An isoleucine on a β-strand, with a helix running alongside, is the landmark of this site on a Toprim domain-containing protein from Novosphingobium. The binder is a 121-residue nanobody. All structures and binding effects here come from computation, and none has been measured.

Target sequence: MGDPRGSVVQLGAPASDTMNLAEGFEDAESAIVLNNLSGCAAVCGVERYASIFIPDHVRRVVIYSQHGRAAADAIERGSENLTANGRALEIVSPPPRCDWNDALMAKLKARA

Starting nanobody: QVQLVESGGGLVQAGDSLRLSCAASGLTISKYVMGWFRQAPGREREFVASIYKNIIHTYGTDSVKGRFAISRDNAKNTMYLQMNSLKPEDTAVYYCAAKRYYSYDDNYDYWGQGTQVTVSS

This is the structural model for those sequences.
Amino acid sequence: MGDPRGSVVQLGAPASDTMNLAEGFEDAESAIVLNNLSGCAAVCGVERYASIFIPDHVRRVVIYSQHGRAAADAIERGSENLTANGRALEIVSPPPRCDWNDALMAKLKARA
Amino acid sequence: QVQLVESGGGLVQAGDSLRLSCAASGLTISKYVMGWFRQAPGREREFVASIYKNIIHTYGTDSVKGRFAISRDNAKNTMYLQMNSLKPEDTAVYYCAAKRYYSYDDNYDYWGQGTQVTVSS
């Protein structure tokens, strides 16, 4: 019986030993497209980094984070959970002065 | 006193690789946020990557994405920046820096003197 607050919403296919995370659905979709990921899971609230369930086979967590103090502070507060069992944690931010969705929308317009 | 000394810079050709080193004394790198920054002439200094415990932070920009990797060797008290597929736009002075706390801002307490990387086409 799982705690709904510990669950994430997987978009696309999970990687085998890497868990790609983002704050929300739009962030996860944008991260997949812009970074050519097989998939990314939305945590649906940055405070949940401290409590999400990470399967034991995962050795590496990558967060496609937004800019800003709130996101950075939330990752710091959740870092014990994210790096438990010696897991590596990587944080990838979007280009300066934009969020992941801004970058995707700009790319989609350029392709038209 | 804390001292950070960068090395490994030089003149290389586009497509080459370089590994920069930052040897630390007066602090234990495993207890600090260690970072790499770079500054090209006439440009603002920009963040490249940081490492703190098991946490690595980068920007997902096309300029360095997937080409640069930060790492450290705690036994040698040394941080590294592996730079692959170098481009002329990577030409800059590269600095290592250290701060006591993981925080959002780029307010680092200690800075090295810098090492020049020059990439010719």
């Amino acid at each position: 019986m799982g705690d709904p607050r510990g669950s994430v919403v997987q978009l696309g296919a999970p990687a085998s030993d890497t868990m790609n995370l983002a704050e929300g659905f739009e962030d996860a979709e944008s991260a997949i497209v812009l970074n050519n990921l097989s998939g990314c899971a939305a945590v649906c609230g940055v405070e949940r980094y401290a409590s999400i369930f990470i399967p034991d086979h995962v050795r590496r967590v990558v967060i496609y984070s937004q800019h800003g103090r709130a996101a950075a502070d939330a990752i710091e507060r959740g870092s014990e959970n994210l790096t438990a069992n010696g897991r590596a944690l990587e944080i990838v931010s979007p280009p300066p002065r934009c969020d992941w969705n801004d970058a995707l929308m700009a790319k989609l317009k350029a392709r038209a | 006193q804390v001292q950070l000394v960068e090395s490994g810079g030089g003149l290389v050709q586009a497509g080459d690789s370089l590994r920069l080193s930052c040897a630390a004394s007066g602090l234990t790198i495993s207890k600090y946020v260690m970072g790499w920054f770079r500054q090209a002439p006439g440009r603002e200094r920009e963040f490249v990557a940081s490492i703190y415990k098991n946490i690595i932070h980068t920007y997902g920009t096309d300029s360095v994405k997937g080409r640069f990797a930060i790492s450290r060797d705690n036994a040698k008290n040394t941080m590294y920046l592996q730079m692959n597929s170098l481009k002329p736009e990577d030409t800059a002075v590269y600095y290592c820096a250290a701060k006591r706390y993981y925080s959002y801002d780029d307010n680092y307490d200690y800075w090295g003197q810098g090492t020049q990387v020059t990439v010719s086409s």

Numbering is sequential along each chain, rather than by an antibody scheme. At the start, the binder's CDR2 pairs with the target strand, backbone to backbone, from Leu89 to Ser93, while CDR3 rests against the helix carrying Ala72 and Glu76. Every replacement is in the binder, and each mutant is compared with the parent sequence, meaning the best design so far.

## Mutant 1: N54I/I55L/Y59H

In CDR2, Asn54 lies against target Thr83, Ile55 against Leu89 and Ile91, and Tyr59 against His67, Ser93 and Pro96. The predicted effect of replacing them together is strongly negative. No reliable bound arrangement emerges, so the contacts cannot tell us which replacement is responsible.

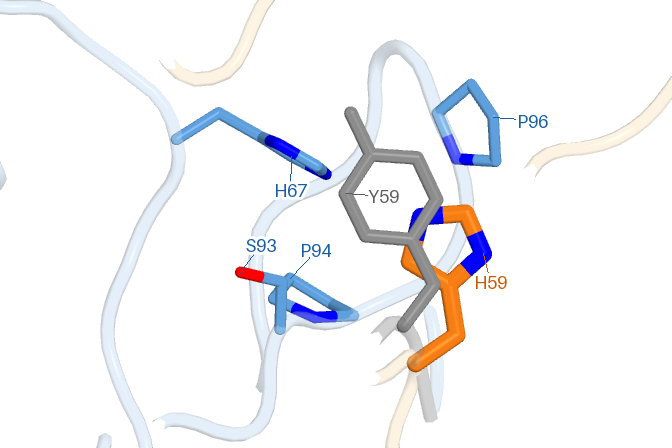
Y59H beside target His67, Ser93, Pro94 and Pro96, with the old side chain gray, the new one orange and the target's residues blue. Each close-up shows one of several predicted models, with close polar atoms joined by dashes; some don't hold up in repeat predictions, and the text doesn't count them.

## Mutant 2: N54F/I55T/H57Q

This mutant changes Asn54 and Ile55 along with His57, which contacts target Ile91 and hydrogen-bonds to Ser93. It ranks far worse, and its placement on the target is uncertain. Putting polar threonine against the hydrophobic Leu89 and Ile91 could be costly, but that replacement is not tested alone.

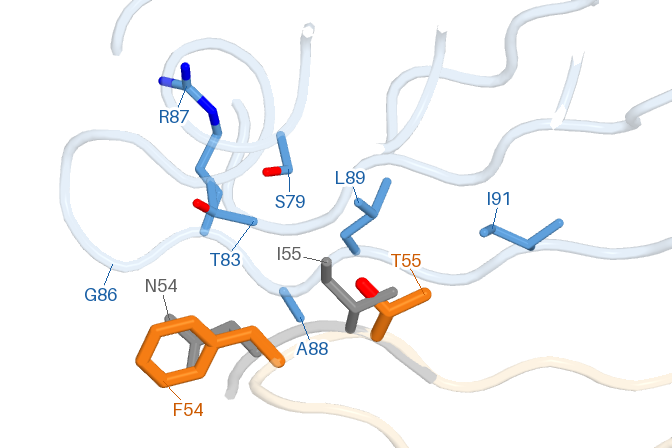
I55T and N54F near target Thr83, Leu89 and Ile91.

## Mutant 3: Y52I/Y104N

Tyr52 in CDR2 only grazes target Glu76, while Tyr104 in CDR3 covers Gly68, Arg69 and Ala72. The pair is predicted to be very harmful. There is no dependable complex to inspect, though removing two aromatic rings plausibly leaves too little surface facing the helix.

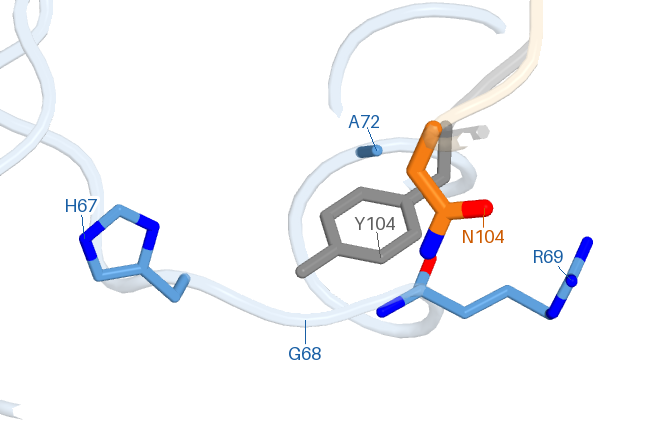
Y104N laid onto the earlier design's pose, near target His67, Gly68, Arg69 and Ala72.

## Mutant 4: T58Y/Y102G

Thr58 makes backbone hydrogen bonds with target Ile91 and Ser93, and Tyr102 in CDR3 leans on Glu76. This combination is predicted to be harmless, but offers no gain and is not kept.

Tyr58 retains the strand pairing, which uses main-chain atoms. Gly102 makes no lasting contact, but binder Tyr101 now hydrogen-bonds to Glu76, and binder Asn54 to the backbone of target Arg87. These may compensate for the missing ring.

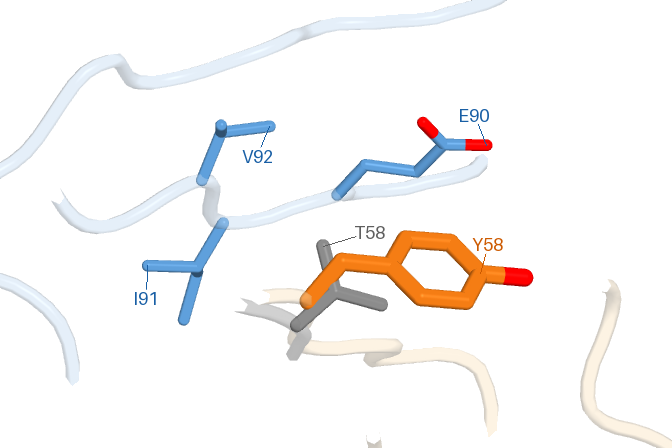
T58Y beside target Glu90, Ile91 and Val92.

## Mutant 5: I55V/I56E/Y59V

Ile55 sits on target Leu89 and Ile91, Ile56 pairs with their backbone, and Tyr59 reaches His67, Ser93 and Pro96. The mutant ranks about level with the parent sequence, which stays.

Val55 preserves the hydrophobic contact, and Glu56 preserves the pairing despite the like charge of nearby target Glu90. Val59 only skims the target, but binder Thr61 gains contact with Pro95 and binder Asp62 forms a salt bridge with Lys107. Gains and losses may simply cancel.

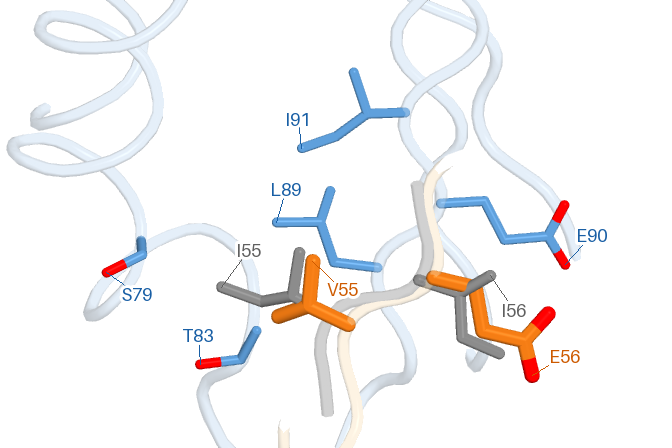
I56E and I55V near target Leu89, Glu90 and Ile91.

## Mutant 6: I56S/H57Y/T58I

These consecutive residues form the middle of the paired strand: Ile56 and Thr58 bond to the target backbone, and His57 meets Ile91 and Ser93. The replacements are predicted to weaken binding greatly, leaving no trustworthy docking. Side chains influence a strand's shape, so the pairing may be disturbed, although no single cause can be identified.

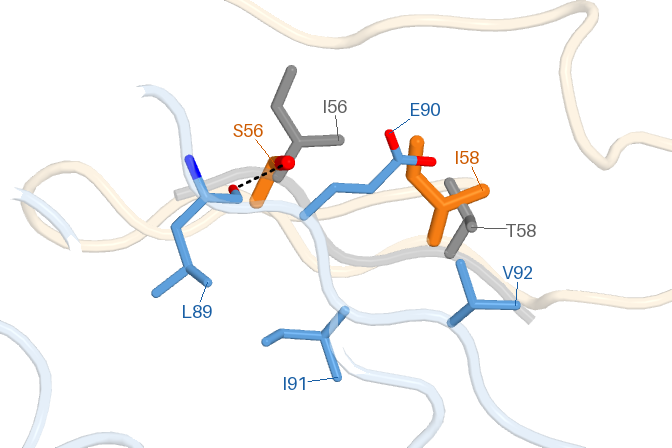
T58I and I56S along target Leu89, Glu90, Ile91 and Val92.

## Mutant 7: H57R

Here only His57 changes, the residue that touches target Ile91 and hydrogen-bonds to Ser93. The predicted effect is neutral, and the parent sequence is unchanged. Arg57 still lies on Ile91 but lacks the hydrogen bond. Its long aliphatic stem is probably an adequate substitute for the ring.

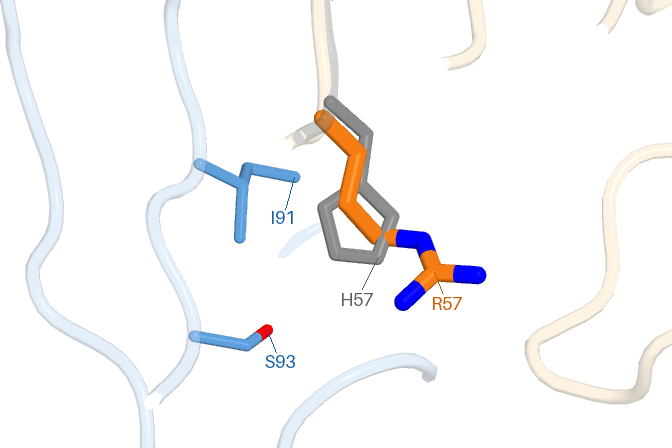
H57R next to target Ile91 and Ser93.

## Mutant 8: N54H

Asn54 rests on target Thr83, at one end of the interface. Histidine ranks about the same and is not adopted. It keeps that contact and adds a backbone hydrogen bond with Leu89, while binder Tyr104 picks up target His67. The contacts do not explain why these additions bring no benefit.

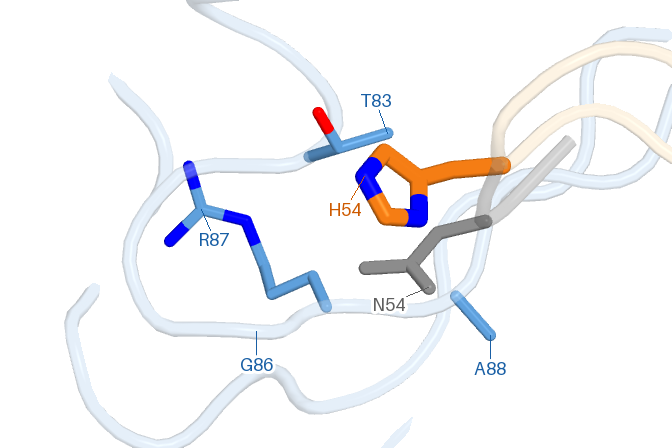
N54H near target Thr83, Gly86, Arg87 and Ala88.

## Mutant 9: Y52R

Tyr52 makes only marginal contact with Glu76 on the target helix. Arginine is predicted to strengthen binding greatly, and this mutant becomes the parent sequence.

Arg52 forms a salt bridge with Glu76. Binder Tyr104 also gains packing against target His67 and hydrogen bonds to His67 and the Gly68 backbone. A long, positive side chain suits the carboxylate, and engaging it probably helps seat CDR3 as well.

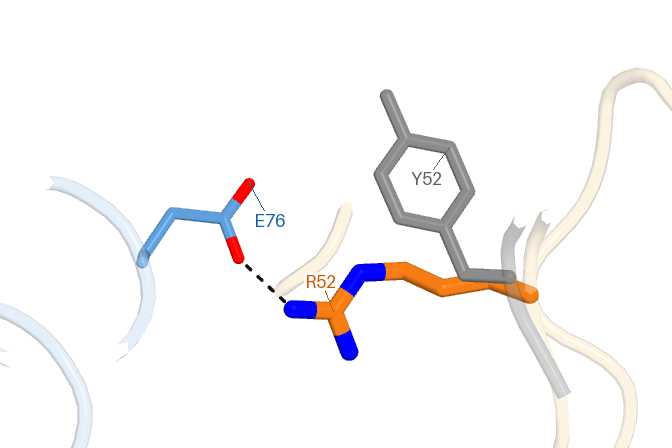
Y52R beside target Glu76.

## Mutant 10: Y104F

Tyr104 now spans target His67, Gly68, Arg69 and Ala72, hydrogen-bonding to His67 and the Gly68 backbone. The predicted effect of removing its hydroxyl is negative. Phe104 contacts only Ala72 and Ile91. In this setting, the new hydrophobic contact apparently does not repay the loss of the polar ones.

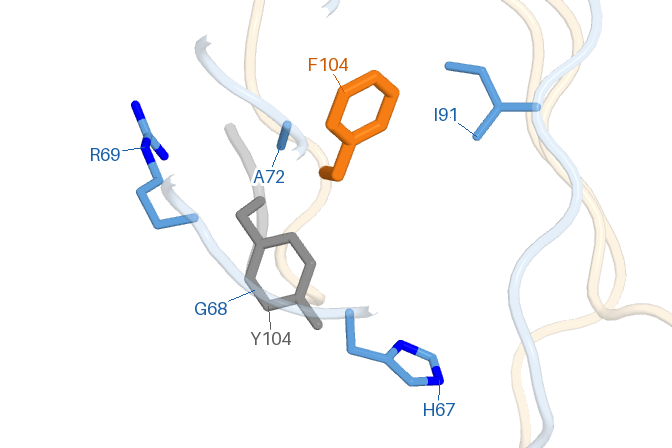
Y104F among target His67, Gly68, Arg69, Ala72 and Ile91.

## Mutant 11: I56P/T58I/Y59M

Ile56 and Thr58 pair with the target strand, and Tyr59 lies over Ser93 and Pro96. Together, these replacements are predicted to be very harmful.

Pro56 touches target Glu90 and still bonds to Ile91, but loses the hydrogen bond with Leu89, as expected of a residue without a backbone NH. Ile58 stays paired, and Met59 hardly reaches Ser93. Binder Asn54 also loses its backbone bond to Leu89, Tyr102 its contact with Ala72, and Tyr104 its bond to His67. Frayed pairing is a likely contributor, though proline is not isolated.

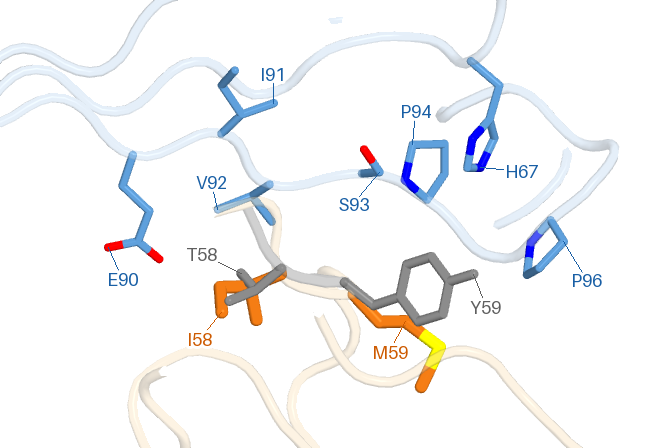
T58I and Y59M near target His67, Ile91, Val92, Ser93 and Pro96.

## Mutant 12: R52V

Arg52 holds the salt bridge to target Glu76. With valine in its place, the design ranks far worse. Val52 has no consistent contact, and binder Tyr104 loses its interactions with the Gly68 backbone and Arg69. Position 52 seems to need both length and a polar tip to engage Glu76.

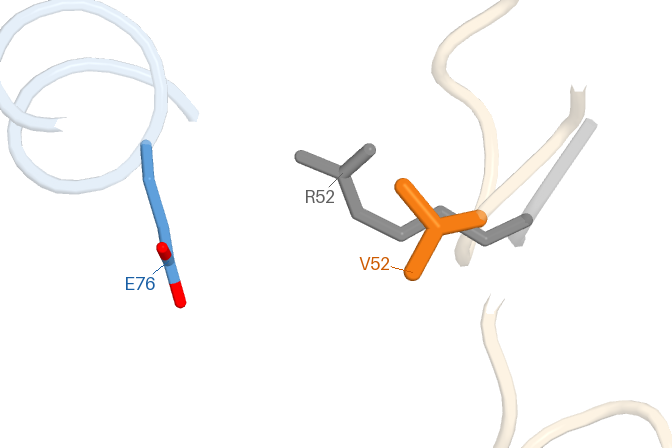
R52V opposite target Glu76.

## Mutant 13: H57R/Y102F/Y104F

His57 meets target Ile91 and Ser93, Tyr102 rests on Ala72 and Glu76, and Tyr104 covers His67 through Arg69 plus Ala72. The combination is predicted to be helpful and is carried forward as the parent sequence.

Arg57 keeps the histidine's contacts, including the hydrogen bond. Phe102 extends onto target Ile91, and Phe104 settles against Ser65, His67, Ala71, Ala72 and Ile91. Without hydroxyls, the rings may fit together better in the largely nonpolar space between helix and strand. H57R alone was neutral and Y104F alone unfavorable, which suggests that context matters. Y102F is never tested separately.

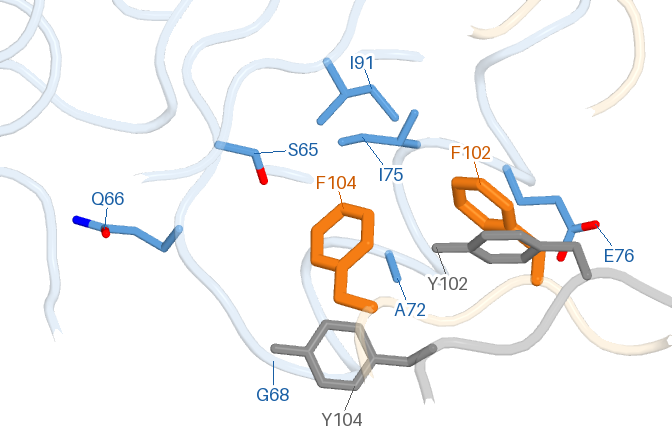
Y104F and Y102F near target Ser65, Ala72, Ile75, Glu76 and Ile91.

## Mutant 14: Y59A/S103P

Tyr59 lies on target Ser93 and Pro96, and Ser103 in CDR3 just brushes Ala72. The predicted effect is strongly negative.

Ala59 scarcely touches Ser93, and Pro103 has no stable contact. Binder Phe102 leaves target Ile91, and Phe104 leaves Ser65 and His67. Proline may bend the loop between the two rings unfavorably, while alanine gives up packing surface. Either could contribute.

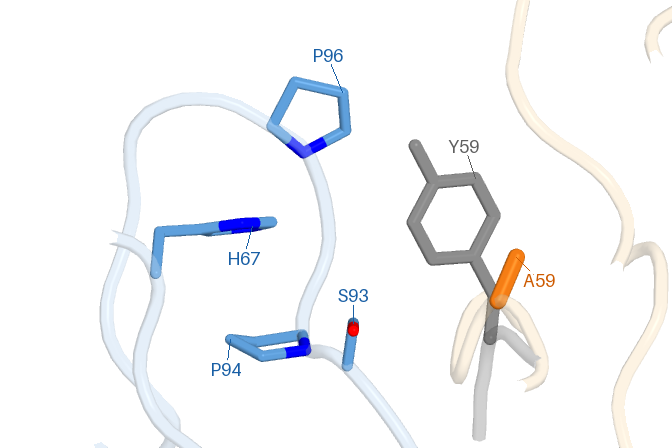
Y59A near target His67, Ser93, Pro94 and Pro96.

## Mutant 15: N54K/F102S

In this parent sequence, Asn54 is in faint contact with target Leu89, and Phe102 bridges Ala72, Glu76 and Ile91. The mutant is predicted to weaken binding substantially.

Lys54 reaches target Thr83 and binder Tyr59 gains His67, but Ser102 makes no steady contact, and Phe104 slips off Ser65, His67 and Ala71. Phe102 may therefore support its neighboring ring. Such a role would be specific to this arrangement, since the mutant with Gly102 held level earlier, and lysine could share the blame.

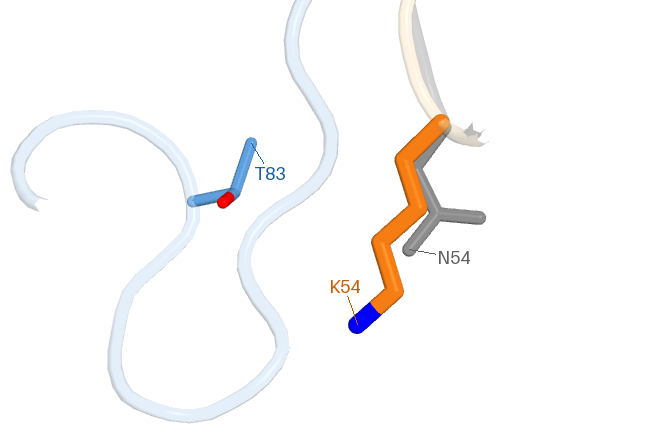
N54K beside target Thr83.

## Mutant 16: Y101R/F104H

Tyr101 has no persistent target contact, whereas Phe104 is nestled among Ser65, His67, Ala71, Ala72 and Ile91. This pair ranks much worse.

Arg101 forms a salt bridge with target Glu76, but His104 retains only Ala72, and binder Phe102 loses Ala72 and Ile91. The smaller, more polar ring probably fills the space poorly, and the added charge pair evidently cannot make up for the lost packing.

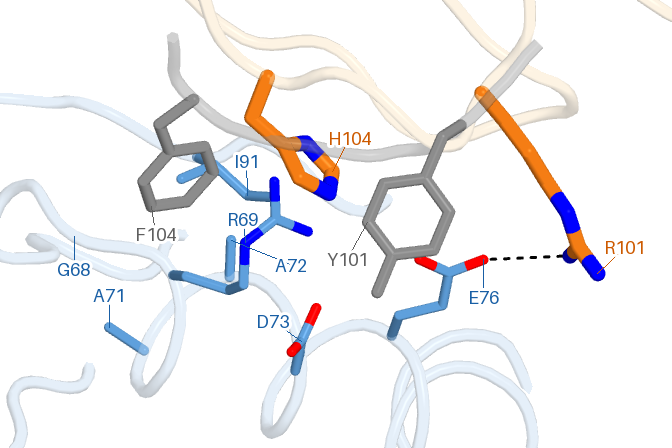
F104H and Y101R near target Ala71, Ala72, Glu76 and Ile91.

## Mutant 17: R57F/T58A

Arg57 lies on target Ile91 and hydrogen-bonds to Ser93, while Thr58 pairs with the backbone of both. These replacements are predicted to be severely harmful.

The binder shifts, and Phe57 and Ala58 keep only their Ile91 interactions. Framework Gly60 loses its backbone bond with target Ser93, and binder Phe104 loses Ala71. Phenylalanine offers no side-chain hydrogen bond, and alanine favors strands less than threonine, so together they may loosen this end of the pairing.

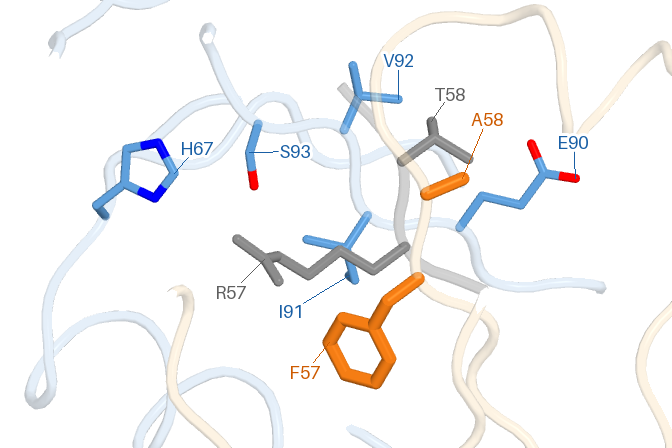
T58A and R57F near target His67, Ile91, Val92 and Ser93.

## Mutant 18: F104Y

This replacement restores the hydroxyl on the ring that contacts target Ser65, His67, Ala71, Ala72 and Ile91. It is predicted to weaken binding sharply.

Tyr104 touches only His67 and Ala72, without recovering its earlier hydrogen bonds. Compare mutant 10, where tyrosine was preferred. With Arg57 and Phe102 present, the ring seems to occupy a snug position that accommodates a hydroxyl poorly.

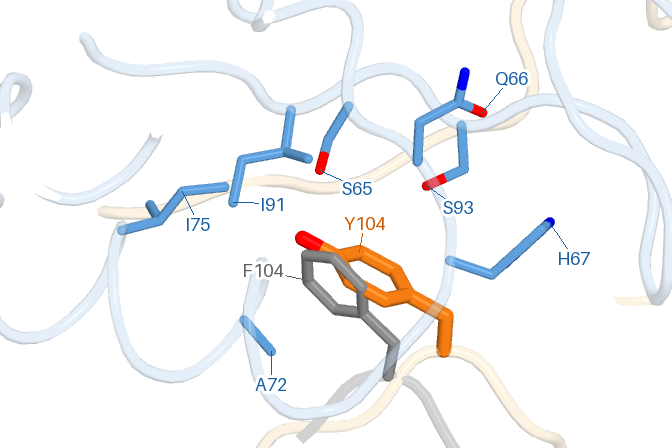
F104Y among target Ser65, His67, Ala72, Ile75 and Ile91.

## Mutant 19: R52Y/N54G

Arg52 is salt-bridged to target Glu76, and Asn54 lightly touches Leu89. The predicted effect is positive, and this mutant becomes the parent sequence.

Tyr52, which only grazed Glu76 at the start, now packs against it and forms a hydrogen bond. Gly54 remains in slight contact with Leu89. Glycine's flexibility, or the altered CDR3, may let the tyrosine sit better, but the two replacements cannot be credited separately.

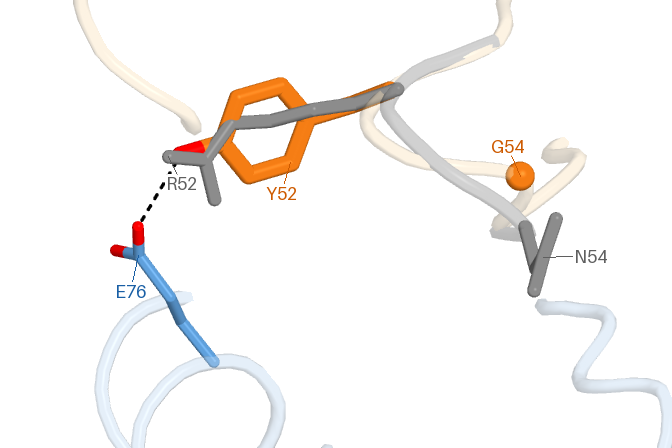
N54G and R52Y, shown with target Glu76.

## What this target wants from a binder

Mutant 19 is the best design overall. It ranks far better than the start, has a confidently predicted interface, and carries the net replacements N54G/H57R/Y102F/Y104F.

Final nanobody: QVQLVESGGGLVQAGDSLRLSCAASGLTISKYVMGWFRQAPGREREFVASIYKGIIRTYGTDSVKGRFAISRDNAKNTMYLQMNSLKPEDTAVYYCAAKRYFSFDDNYDYWGQGTQVTVSS

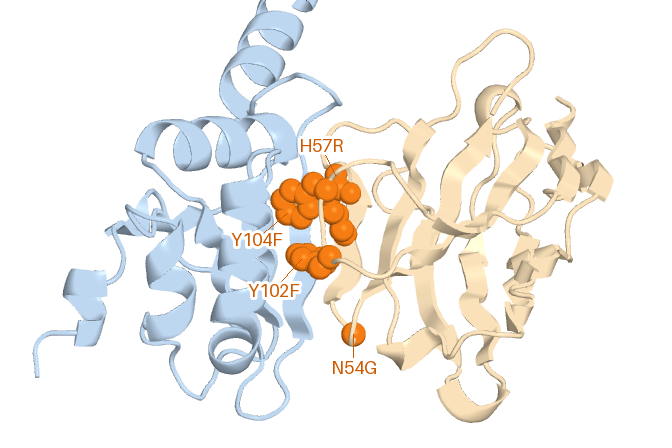
The whole final complex, with the target pale blue, the binder pale orange and the side chains that differ from the start as orange spheres.

The predictions favor intact strand pairing from binder Ile56, Thr58 and Gly60 to target Leu89, Ile91 and Ser93. Side chains at 56 and 58 can vary in some combinations, provided that the pairing survives. Alongside it, they favor a branched hydrophobic residue at 55, and arginine or histidine at 57 to cover Ile91 and reach Ser93. Tyr59 adds packing on Pro96, although valine was tolerated in one mutant, and Thr61 rests on target Leu34.

Against the helix, the predictions favor a long hydrogen-bond donor at 52, either arginine or tyrosine, to engage target Glu76. Tyrosine does best in the company of Gly54. In CDR3, they favor phenylalanine at both 102 and 104, with the first over Ala72 and Glu76 and the second between Ala71, Ala72 and Ile91.

The predictions argue against a short aliphatic residue at 52 and, once Arg57 and Phe102 are in place, a polar ring at 104. Proline in the paired strand or between the CDR3 rings is also suspect, though it was only tried in combinations. Judge each replacement with its neighbors, because the preferred ring at 104 changes with them.